Side-chain preferences of a minibinder against a fungal lipid transfer protein

The target is a phosphatidylglycerol/phosphatidylinositol transfer protein from Agaricomycotina. The site considered here is largely hydrophobic and brings together a helical stretch bearing W17, P19 and L20, strand residues A91, V94 and I95, and loops carrying Y93, E134, P136, K137, F138 and K164.

Target sequence: MLLNYLAFATLAAAAAWNPLQLVLPQEQAQVQVPATWAWKDCGDESFLVNVQTLEVSPDPPEPGKPLTLHGTGKVNGLIEDGAYANVLVKAGYVIILKKRFDLCEEAVNNNFTVQCPIDEGYHEITQTVELPREIPKFKYAIQIRGFTADEEDMTCLDITIDFKQPKPF

The starting design is an 83-residue minibinder that meets this site with its first two helices.

Starting sequence: SEEELLEEFQELYLSMKEAYEENPEKFSEDADEFYEFISETFERFKEEYEEVKESGDDDLEIYEEIYEVLKAIYDFLKRLVNQ

The two are predicted to dock like this:
């Protein structure tokens, strides 16, 4: 469930920057800059989902290549149809996406390994998504806030993916 | 769709203005990259707009709206980059 937000936010970010067909890259010495990424569970123990591990392969993520997300988490109660997530994506300090997603519907539409209803217990999720070849070079901040159908706190997840040039030291 | 595209650019413009108003210095750190992206997007859109004008497509009116919002974003960023 939680990995679907990362994959979904990545696709949404690409859509926000590529409303038209992409043009071929220019001729130059290309420096492929691997992204630096991080995540944080911003929820507490009362949240229905507690993310324990979240890993990506390749790490760091590479534009234009498949990205496999593997996560584990503890689900503290039944997740039913009607659960949703509010996703906010920033490029730098600019909001480029703010959208609500129906979690169970998205799991069906994208063939996620975990489907609703989701039972209490420990869960392991693996999902592969395609990254666009051309991702504008920003530091992306992704905020995921999940809620049950009854609007109770389910998920709080913050993810940073940095596609800027390598940091000068 | 063109309607979704127009909405996305309108929202982007508002978000950029809001980010600039909140912290102009931090927004300016990314202004060159935004300007570069918008400049390229605007040039590609102009090519499609000319094709729609030549074909007499029913979509001409919405393409004009997209043109105007892209131009607004471009002009906004250009002023900041040229400070």
């Amino acid at each position: 469930m939680l990995l679907n937000y990362l994959a979904f936010a990545t696709l949404a970010a690409a859509a926000a920057w590529n409303p038209l067909q992409l043009v071929l890259p220019q001729e130059q010495a290309q420096v492929q800059v691997p992204a630096t990424w991080a995540w944080k569970d911003c929820g507490d123990e009362s949240f229905l989902v507690n993310v324990q591990t979240l890993e990506v392969s390749p790490d760091p993520p590479e534009p234009g290549k498949p990205l496999t997300l593997h996560g584990t988490g503890k689900v503290n109660g039944l997740i039913e149809d009607g659960a949703y997530a509010n996703v906010l994506v920033k490029a730098g300090y600019v909001i480029i996406l703010k959208k609500r997603f129906d979690l169970c519907e998205e799991a069906v539409n994208n063939n996620f390994t975990v489907q609703c209803p989701i039972d209490e217990g420990y869960h392991e999720i693996t999902q592969t998504v395609e990254l666009p070849r051309e991702i504008p070079k920003f530091k992306y901040a992704i905020q995921i806030r999940g809620f049950t159908a009854d609007e109770e706190d389910m998920t709080c997840l913050d993810i940073t993916i940095d596609f800027k040039q390598p940091k000068p030291f | 769709s063109e309607e979704e595209l127009l909405e996305e650019f309108q929202e982007l413009y508002l978000s950029m203005k809001e980010a600039y108003e909140e912290n102009p210095e931090k927004f300016s750190e990314d202004a060159d990259e935004f300007y570069e992206f918008i400049s390229e997007t605007f040039e590609r859109f102009k090519e499609e707009y000319e094709e729609v004008k030549e074909s007499g497509d029913d979509d001409l009116e919405i393409y004009e709206e997209i043109y105007e919002v892209l131009k607004a974003i471009y002009d906004f960023l250009k002023r900041l980059v040229n400070q």

All structures and binding effects described here are computed estimates that await experimental confirmation. Each round makes one or more swaps in the binder and compares the result with the parent sequence, the best design up to that point.

Round 1 tests F34L in helix 2, where the phenylalanine rests against the target's A91, V94 and F138. In the prediction, the variant behaves as a severely compromised binder and has no reliable docked arrangement. Leucine is still hydrophobic, but probably lacks the size and flat face needed to span this patch.

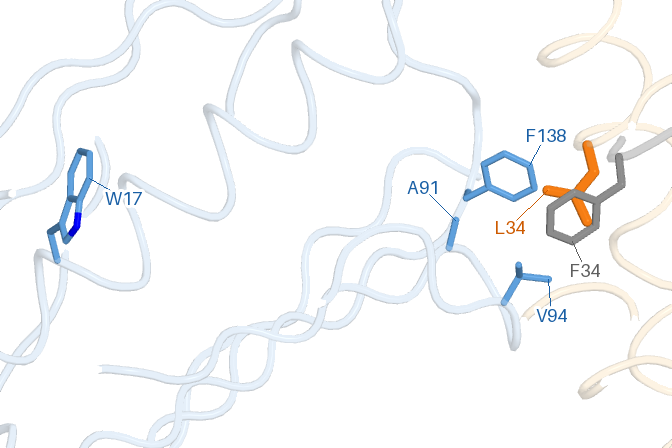
F34L beside target W17, A91, V94 and F138, with the old side chain gray, the new one orange and target residues blue. In every panel, a dashed line is a polar contact in that particular model; only those that persist from model to model count as bonds in the text.

Round 2 makes the swap E8F in helix 1, replacing a glutamate that only grazes target A16. It can be thought of as an upgrade to predicted binding, and it enters the parent sequence. The ring lies against target W17 and P19, and the binder shifts so that its L5 reaches target L20, although D30 loses target F138 and E33 loses its hydrogen bond to the target K137 backbone. An uncharged side chain plausibly suits this nonpolar surface better than a carboxylate.

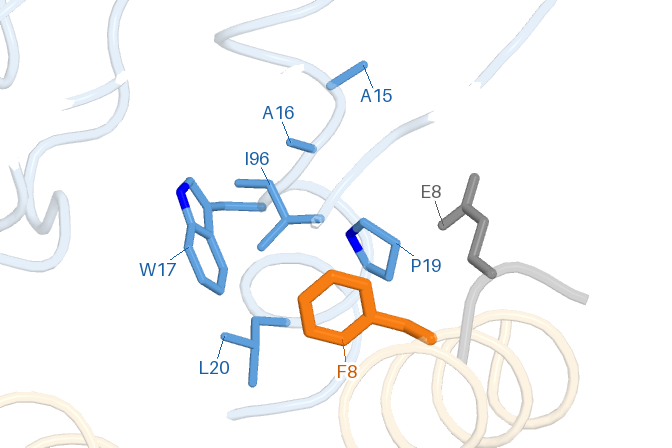
E8F with target A16, W17, P19 and L20.

Round 3 introduces A19P at a helix 1 alanine in light contact with target Y93 and V94. The swap makes modelled binding weaker. The proline leans on Y93 and binder D30 gains a hydrogen bond to that residue's backbone, while binder E33 leaves target K137. Proline cannot donate a helical hydrogen bond, so strain in helix 1 is a likely cost.

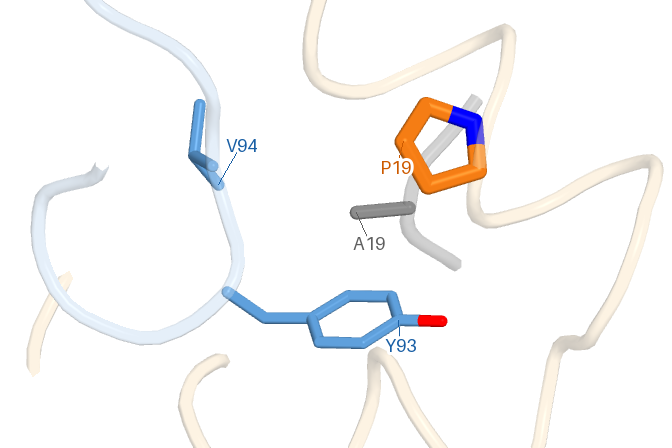
A19P with target Y93 and V94.

Round 4 shortens a helix 2 glutamate that brushes target Y93, through E29D. This is expected to leave the complex about as stable as before, and the parent is kept. The aspartate just reaches target K164, and a shift in position brings binder F37 onto target L24. Either acid seems too peripheral to matter much.

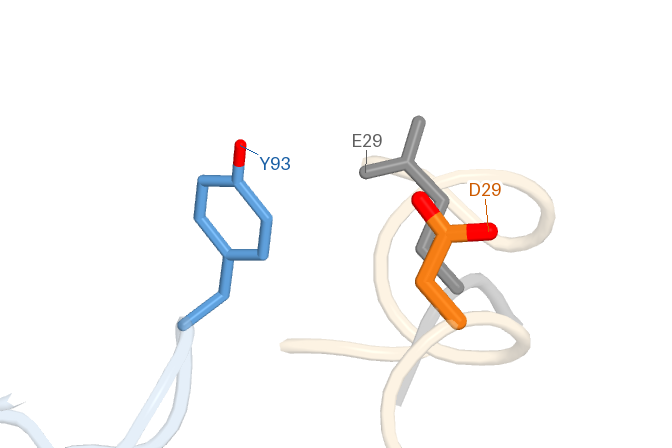
E29D with target Y93.

Round 5 combines S15M, K26Y and E48V. In the parent, S15 on helix 1 hydrogen-bonds to the backbone of target I95, while on helix 2 K26 lies against target Y93 and E48 against target P25. Predicted binding worsens sharply, and no dependable complex emerges. Methionine cannot reproduce the serine's hydrogen bond, but the three effects cannot be separated.

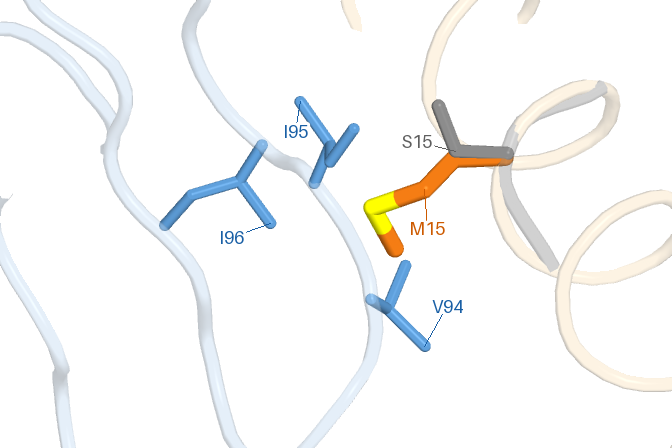
S15M overlaid on the parent's pose, with target V94, I95 and I96.

Round 6 brings F27L, F34I and T41V into helix 2. F27 contacts target V94, F34 covers target A91, V94 and F138, and T41 skims target L20 and L24. The modelled variant behaves as a far poorer binder, with no settled placement. Removing two rings around V94 probably leaves it poorly covered, which agrees with round 1, though no single swap can be blamed.

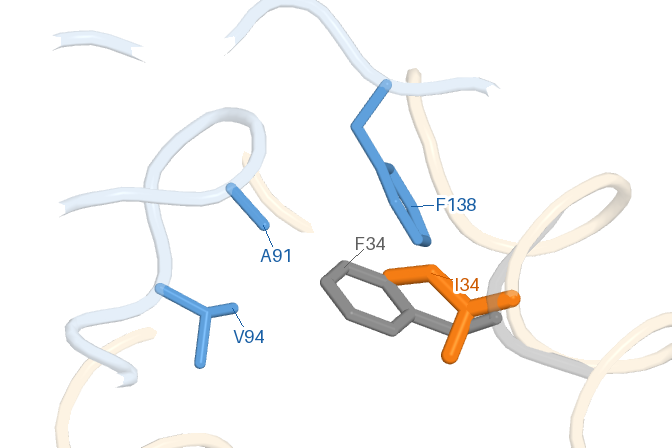
F34I overlaid on the parent's pose, with target A91, V94 and F138.

Round 7 joins F8I, E33W and E48L. The old residues touch the target at W17 and P19 (from F8), K137 and F138 (from E33), and P25 (from E48). The set amounts to a large downgrade in predicted binding and cannot be docked convincingly. Isoleucine is less favorable in a helix, and tryptophan may crowd the K137 loop, but neither explanation is tested alone.

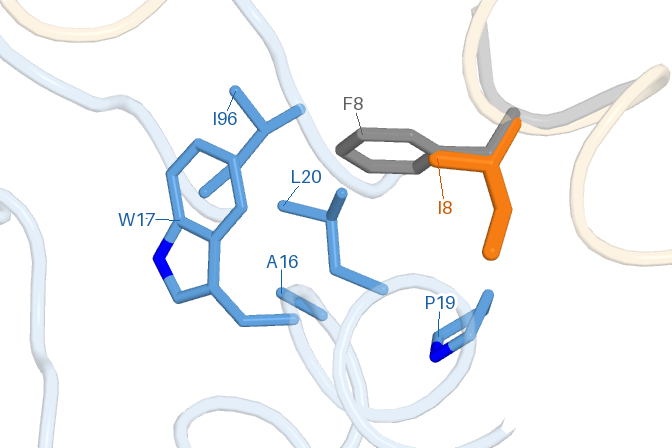
F8I overlaid on the parent's pose, with target A16, W17, P19, L20 and I96.

Round 8 tests S15Y alone, replacing the serine that hydrogen-bonds to the target I95 backbone. The swap makes computed binding much weaker and leaves no credible complex. Tyrosine also has a hydroxyl, but holds it beyond a rigid ring, probably too far out for a position so close to the target strand.

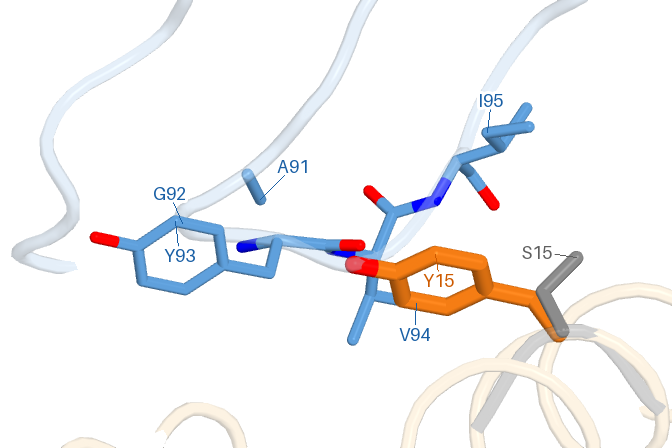
S15Y overlaid on the parent's pose, with target A91, G92, Y93, V94 and I95.

Round 9 applies F8M to the ring lying on target W17 and P19. The complex is expected to be essentially unchanged in strength, so F8 stays. Methionine makes no lasting contact, binder L5 loses target L20, and binder E33 trades target K137 for a salt bridge with target K164. Since the ring's contacts appear dispensable, the gain in round 2 may owe as much to removing the glutamate.

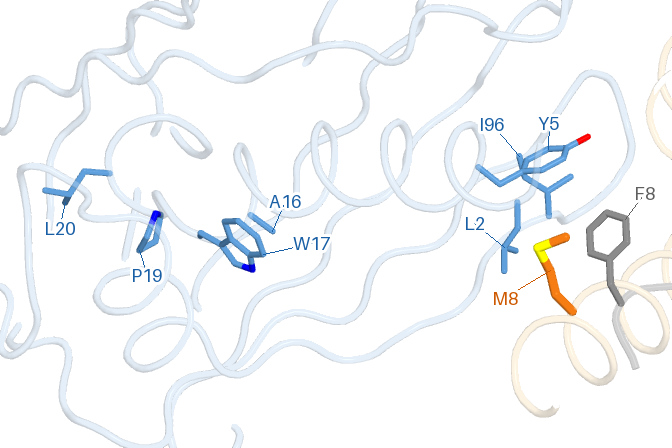
F8M with target residues including A16, W17, P19 and L20.

Round 10 tries S15N at the serine bonded to the target I95 backbone. Predicted binding improves, and N15 joins the parent sequence. Asparagine keeps the hydrogen bond and also nestles against I95. Its short amide seems to add contact while remaining small enough to fit beside the strand.

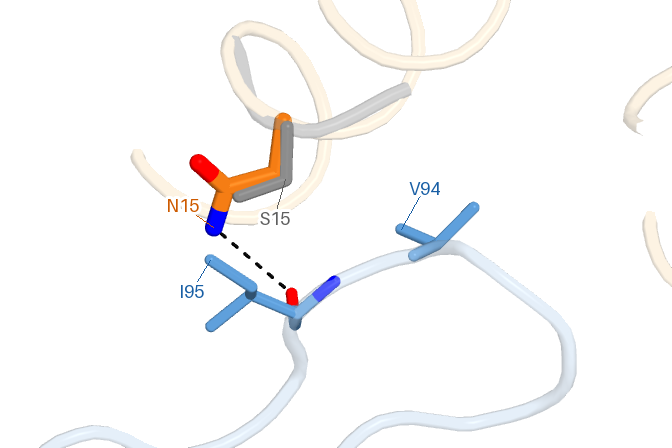
S15N with target V94 and I95, the old binder overlaid on the new pose.

Round 11 lengthens a helix 2 acid through D30E. In the current parent, D30 touches target F138 and forms a salt bridge with target K164. The variant behaves as a weaker binder in the model. The glutamate turns toward target G92 and Y93, hydrogen-bonding to the Y93 backbone, while binder E33 takes over K164. The charge is the same, which suggests that aspartate's shorter reach better fits the space by F138 and K164.

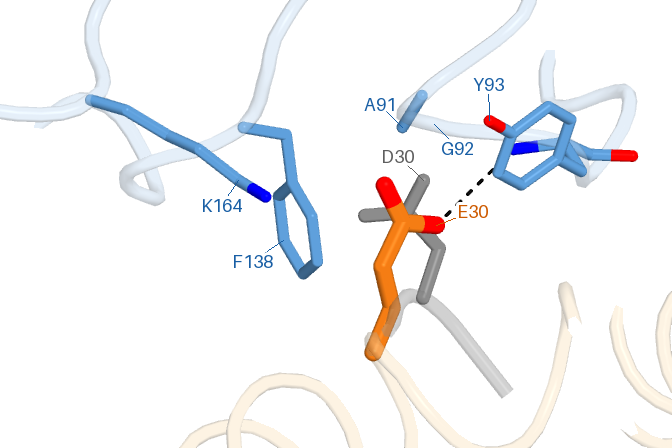
D30E with target A91, G92, Y93, F138 and K164.

Round 12 makes F37Y at a helix 2 ring resting on target P136. It is best regarded as neutral for predicted binding and is not retained. Tyrosine keeps P136 and reaches target L3, and as the binder shifts, its R44 pairs with target E134. The hydroxyl appears to be tolerated, but the added contacts bring no clear benefit.

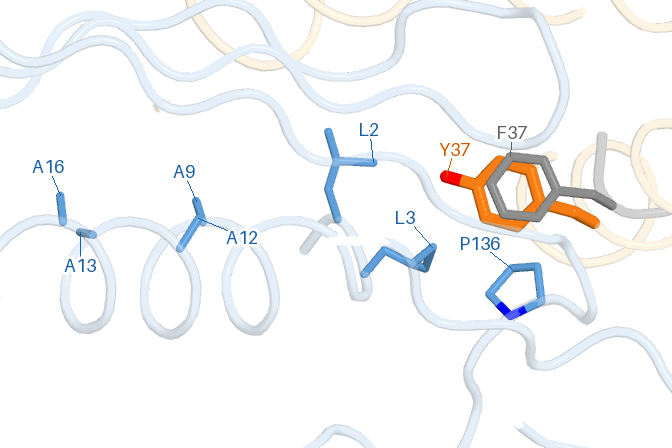
F37Y with target residues including L2, L3, A16 and P136.

Round 13 combines M16I in helix 1 with F34W and F37Y in helix 2. M16 contacts target V94, F34 covers target A91, V94 and F138, and F37 meets target P136. Together the swaps make modelled binding stronger, and all three are carried forward. I16 keeps V94, while W34 and Y37 retain their predecessors' partners and both add target W17. The binder shifts, bringing its F8 onto target A16 and its R44 into a salt bridge with target E134. The larger indole may link the W17 and V94 surfaces, but the gain belongs to the combination, and F37Y alone was neutral.

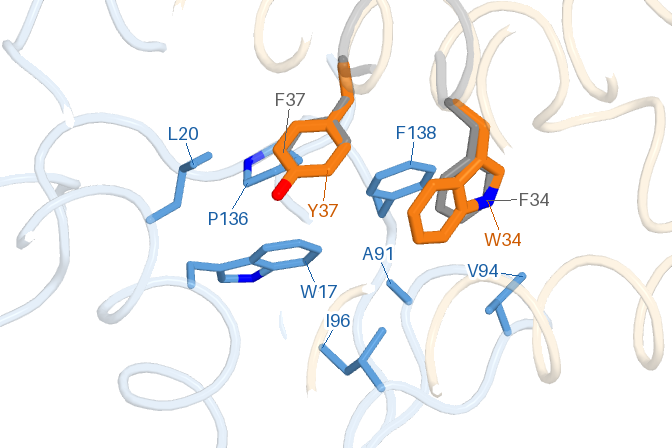
F34W and F37Y with target W17, A91, V94, P136 and F138, the old binder overlaid on the new pose.

Round 14 introduces N15W where asparagine both touches target I95 and hydrogen-bonds to its backbone. This is expected to weaken the complex greatly, and no trustworthy binding geometry is found. As with tyrosine, a bulky ring probably cannot fit against the strand while preserving the hydrogen bond.

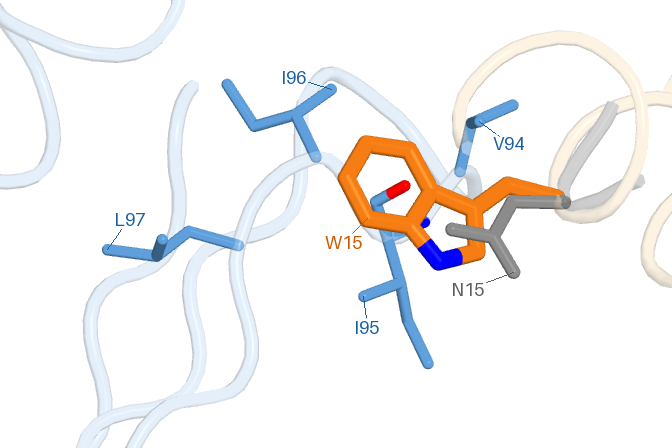
N15W overlaid on the parent's pose, with target V94, I95, I96 and L97.

Round 15 groups F9L, I16A and W34M. On helix 1, F9 contacts target L20 and I16 contacts target V94, while W34 spans target W17, A91, V94 and F138. Computed binding worsens severely, with no well-defined complex. Each swap removes hydrophobic bulk, so the interface is probably left underfilled, although the share of each is unknown.

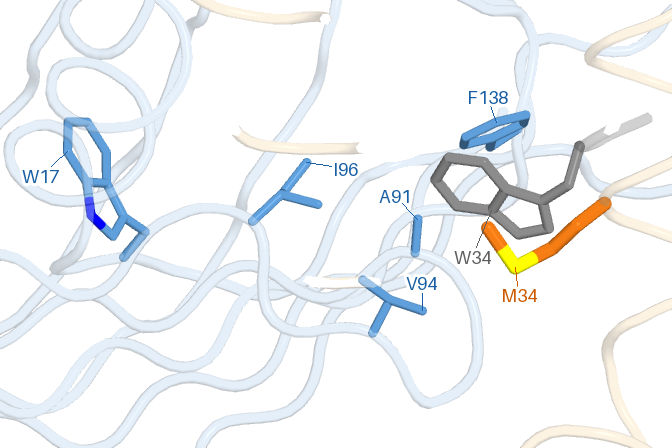
W34M with target W17, A91, V94, I96 and F138.

Round 16 tests D32E at a helix 2 position with no persistent target contact. The variant is predicted to behave much like the parent, which is kept. The glutamate also stays clear of the target. A shift brings binder A19 onto target Y93 and binder E33 onto target K137, with a backbone hydrogen bond, but these contacts yield no evident advantage.

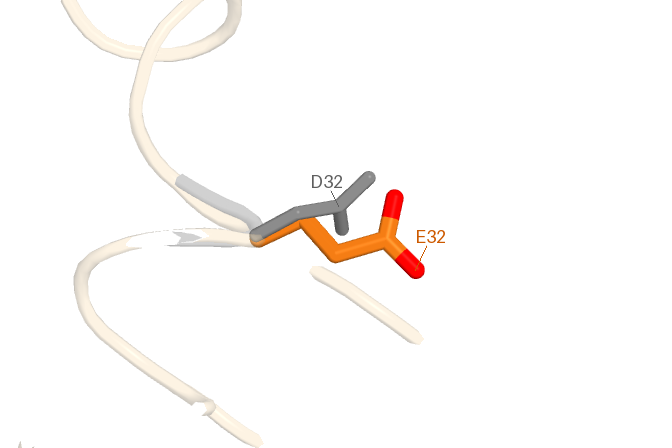
D32E, with the old binder overlaid on the new pose and no target residue close enough to draw.

Round 17 combines A19K, D30A and E40M. A19 sits against target V94, D30 touches target F138 and pairs with target K164, and E40 on helix 2 has no regular partner. The result is a major downgrade in predicted binding, without a reliable docked structure. Lysine may crowd V94 and alanine cannot form the salt bridge, but these remain joint suspects.

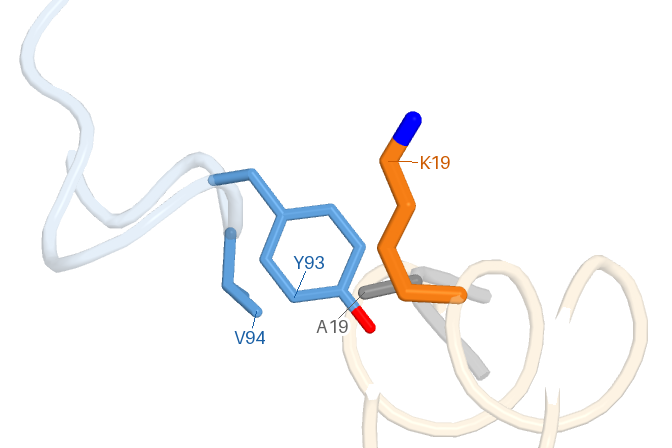
A19K with target Y93 and V94.

The best design overall comes from round 13 and carries E8F, S15N, M16I, F34W and F37Y. It is predicted to bind far better than the starting design, with a confidently modelled interface.

Final sequence: SEEELLEFFQELYLNIKEAYEENPEKFSEDADEWYEYISETFERFKEEYEEVKESGDDDLEIYEEIYEVLKAIYDFLKRLVNQ

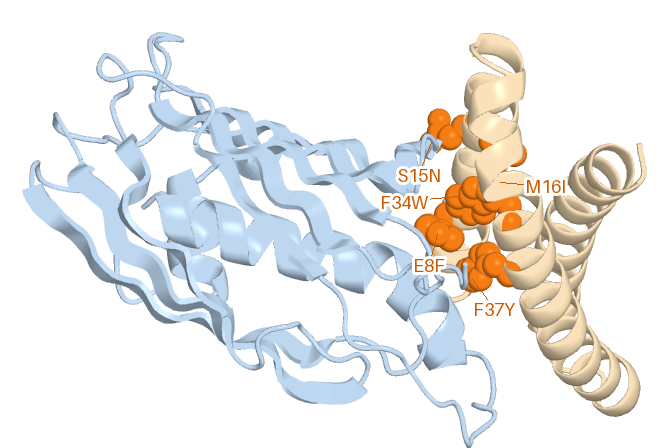
The final complex, with the target pale blue, the binder pale orange and side chains that differ from the start as orange spheres.

Against this target, the predictions favor a hydrophobic center with closely fitted polar contacts beside it. Binder position 34 calls for a large aromatic side chain over target A91, V94 and F138, with tryptophan also reaching W17. Binder I16, A19 and F27 complete the cover of V94, and either phenylalanine or tyrosine at position 37 serves target P136. Binder L5, F8, F9 and T41 meet the target's helical stretch from A16 to L20, where position 8 accepts phenylalanine or methionine and fares less well with glutamate.

Among the polar positions, the predictions favor a compact hydrogen-bonding residue at 15 for the target I95 backbone, asparagine over serine, and aspartate over glutamate at 30 for target K164. Binder R44 pairs with target E134, though that bridge has no demonstrated benefit of its own, and either acid is acceptable at 29 and 32. They disfavor bulky rings at 15, proline at 19 and leucine at 34, and every combination that reduces the hydrophobic bulk around target V94 is also predicted to bind much more weakly.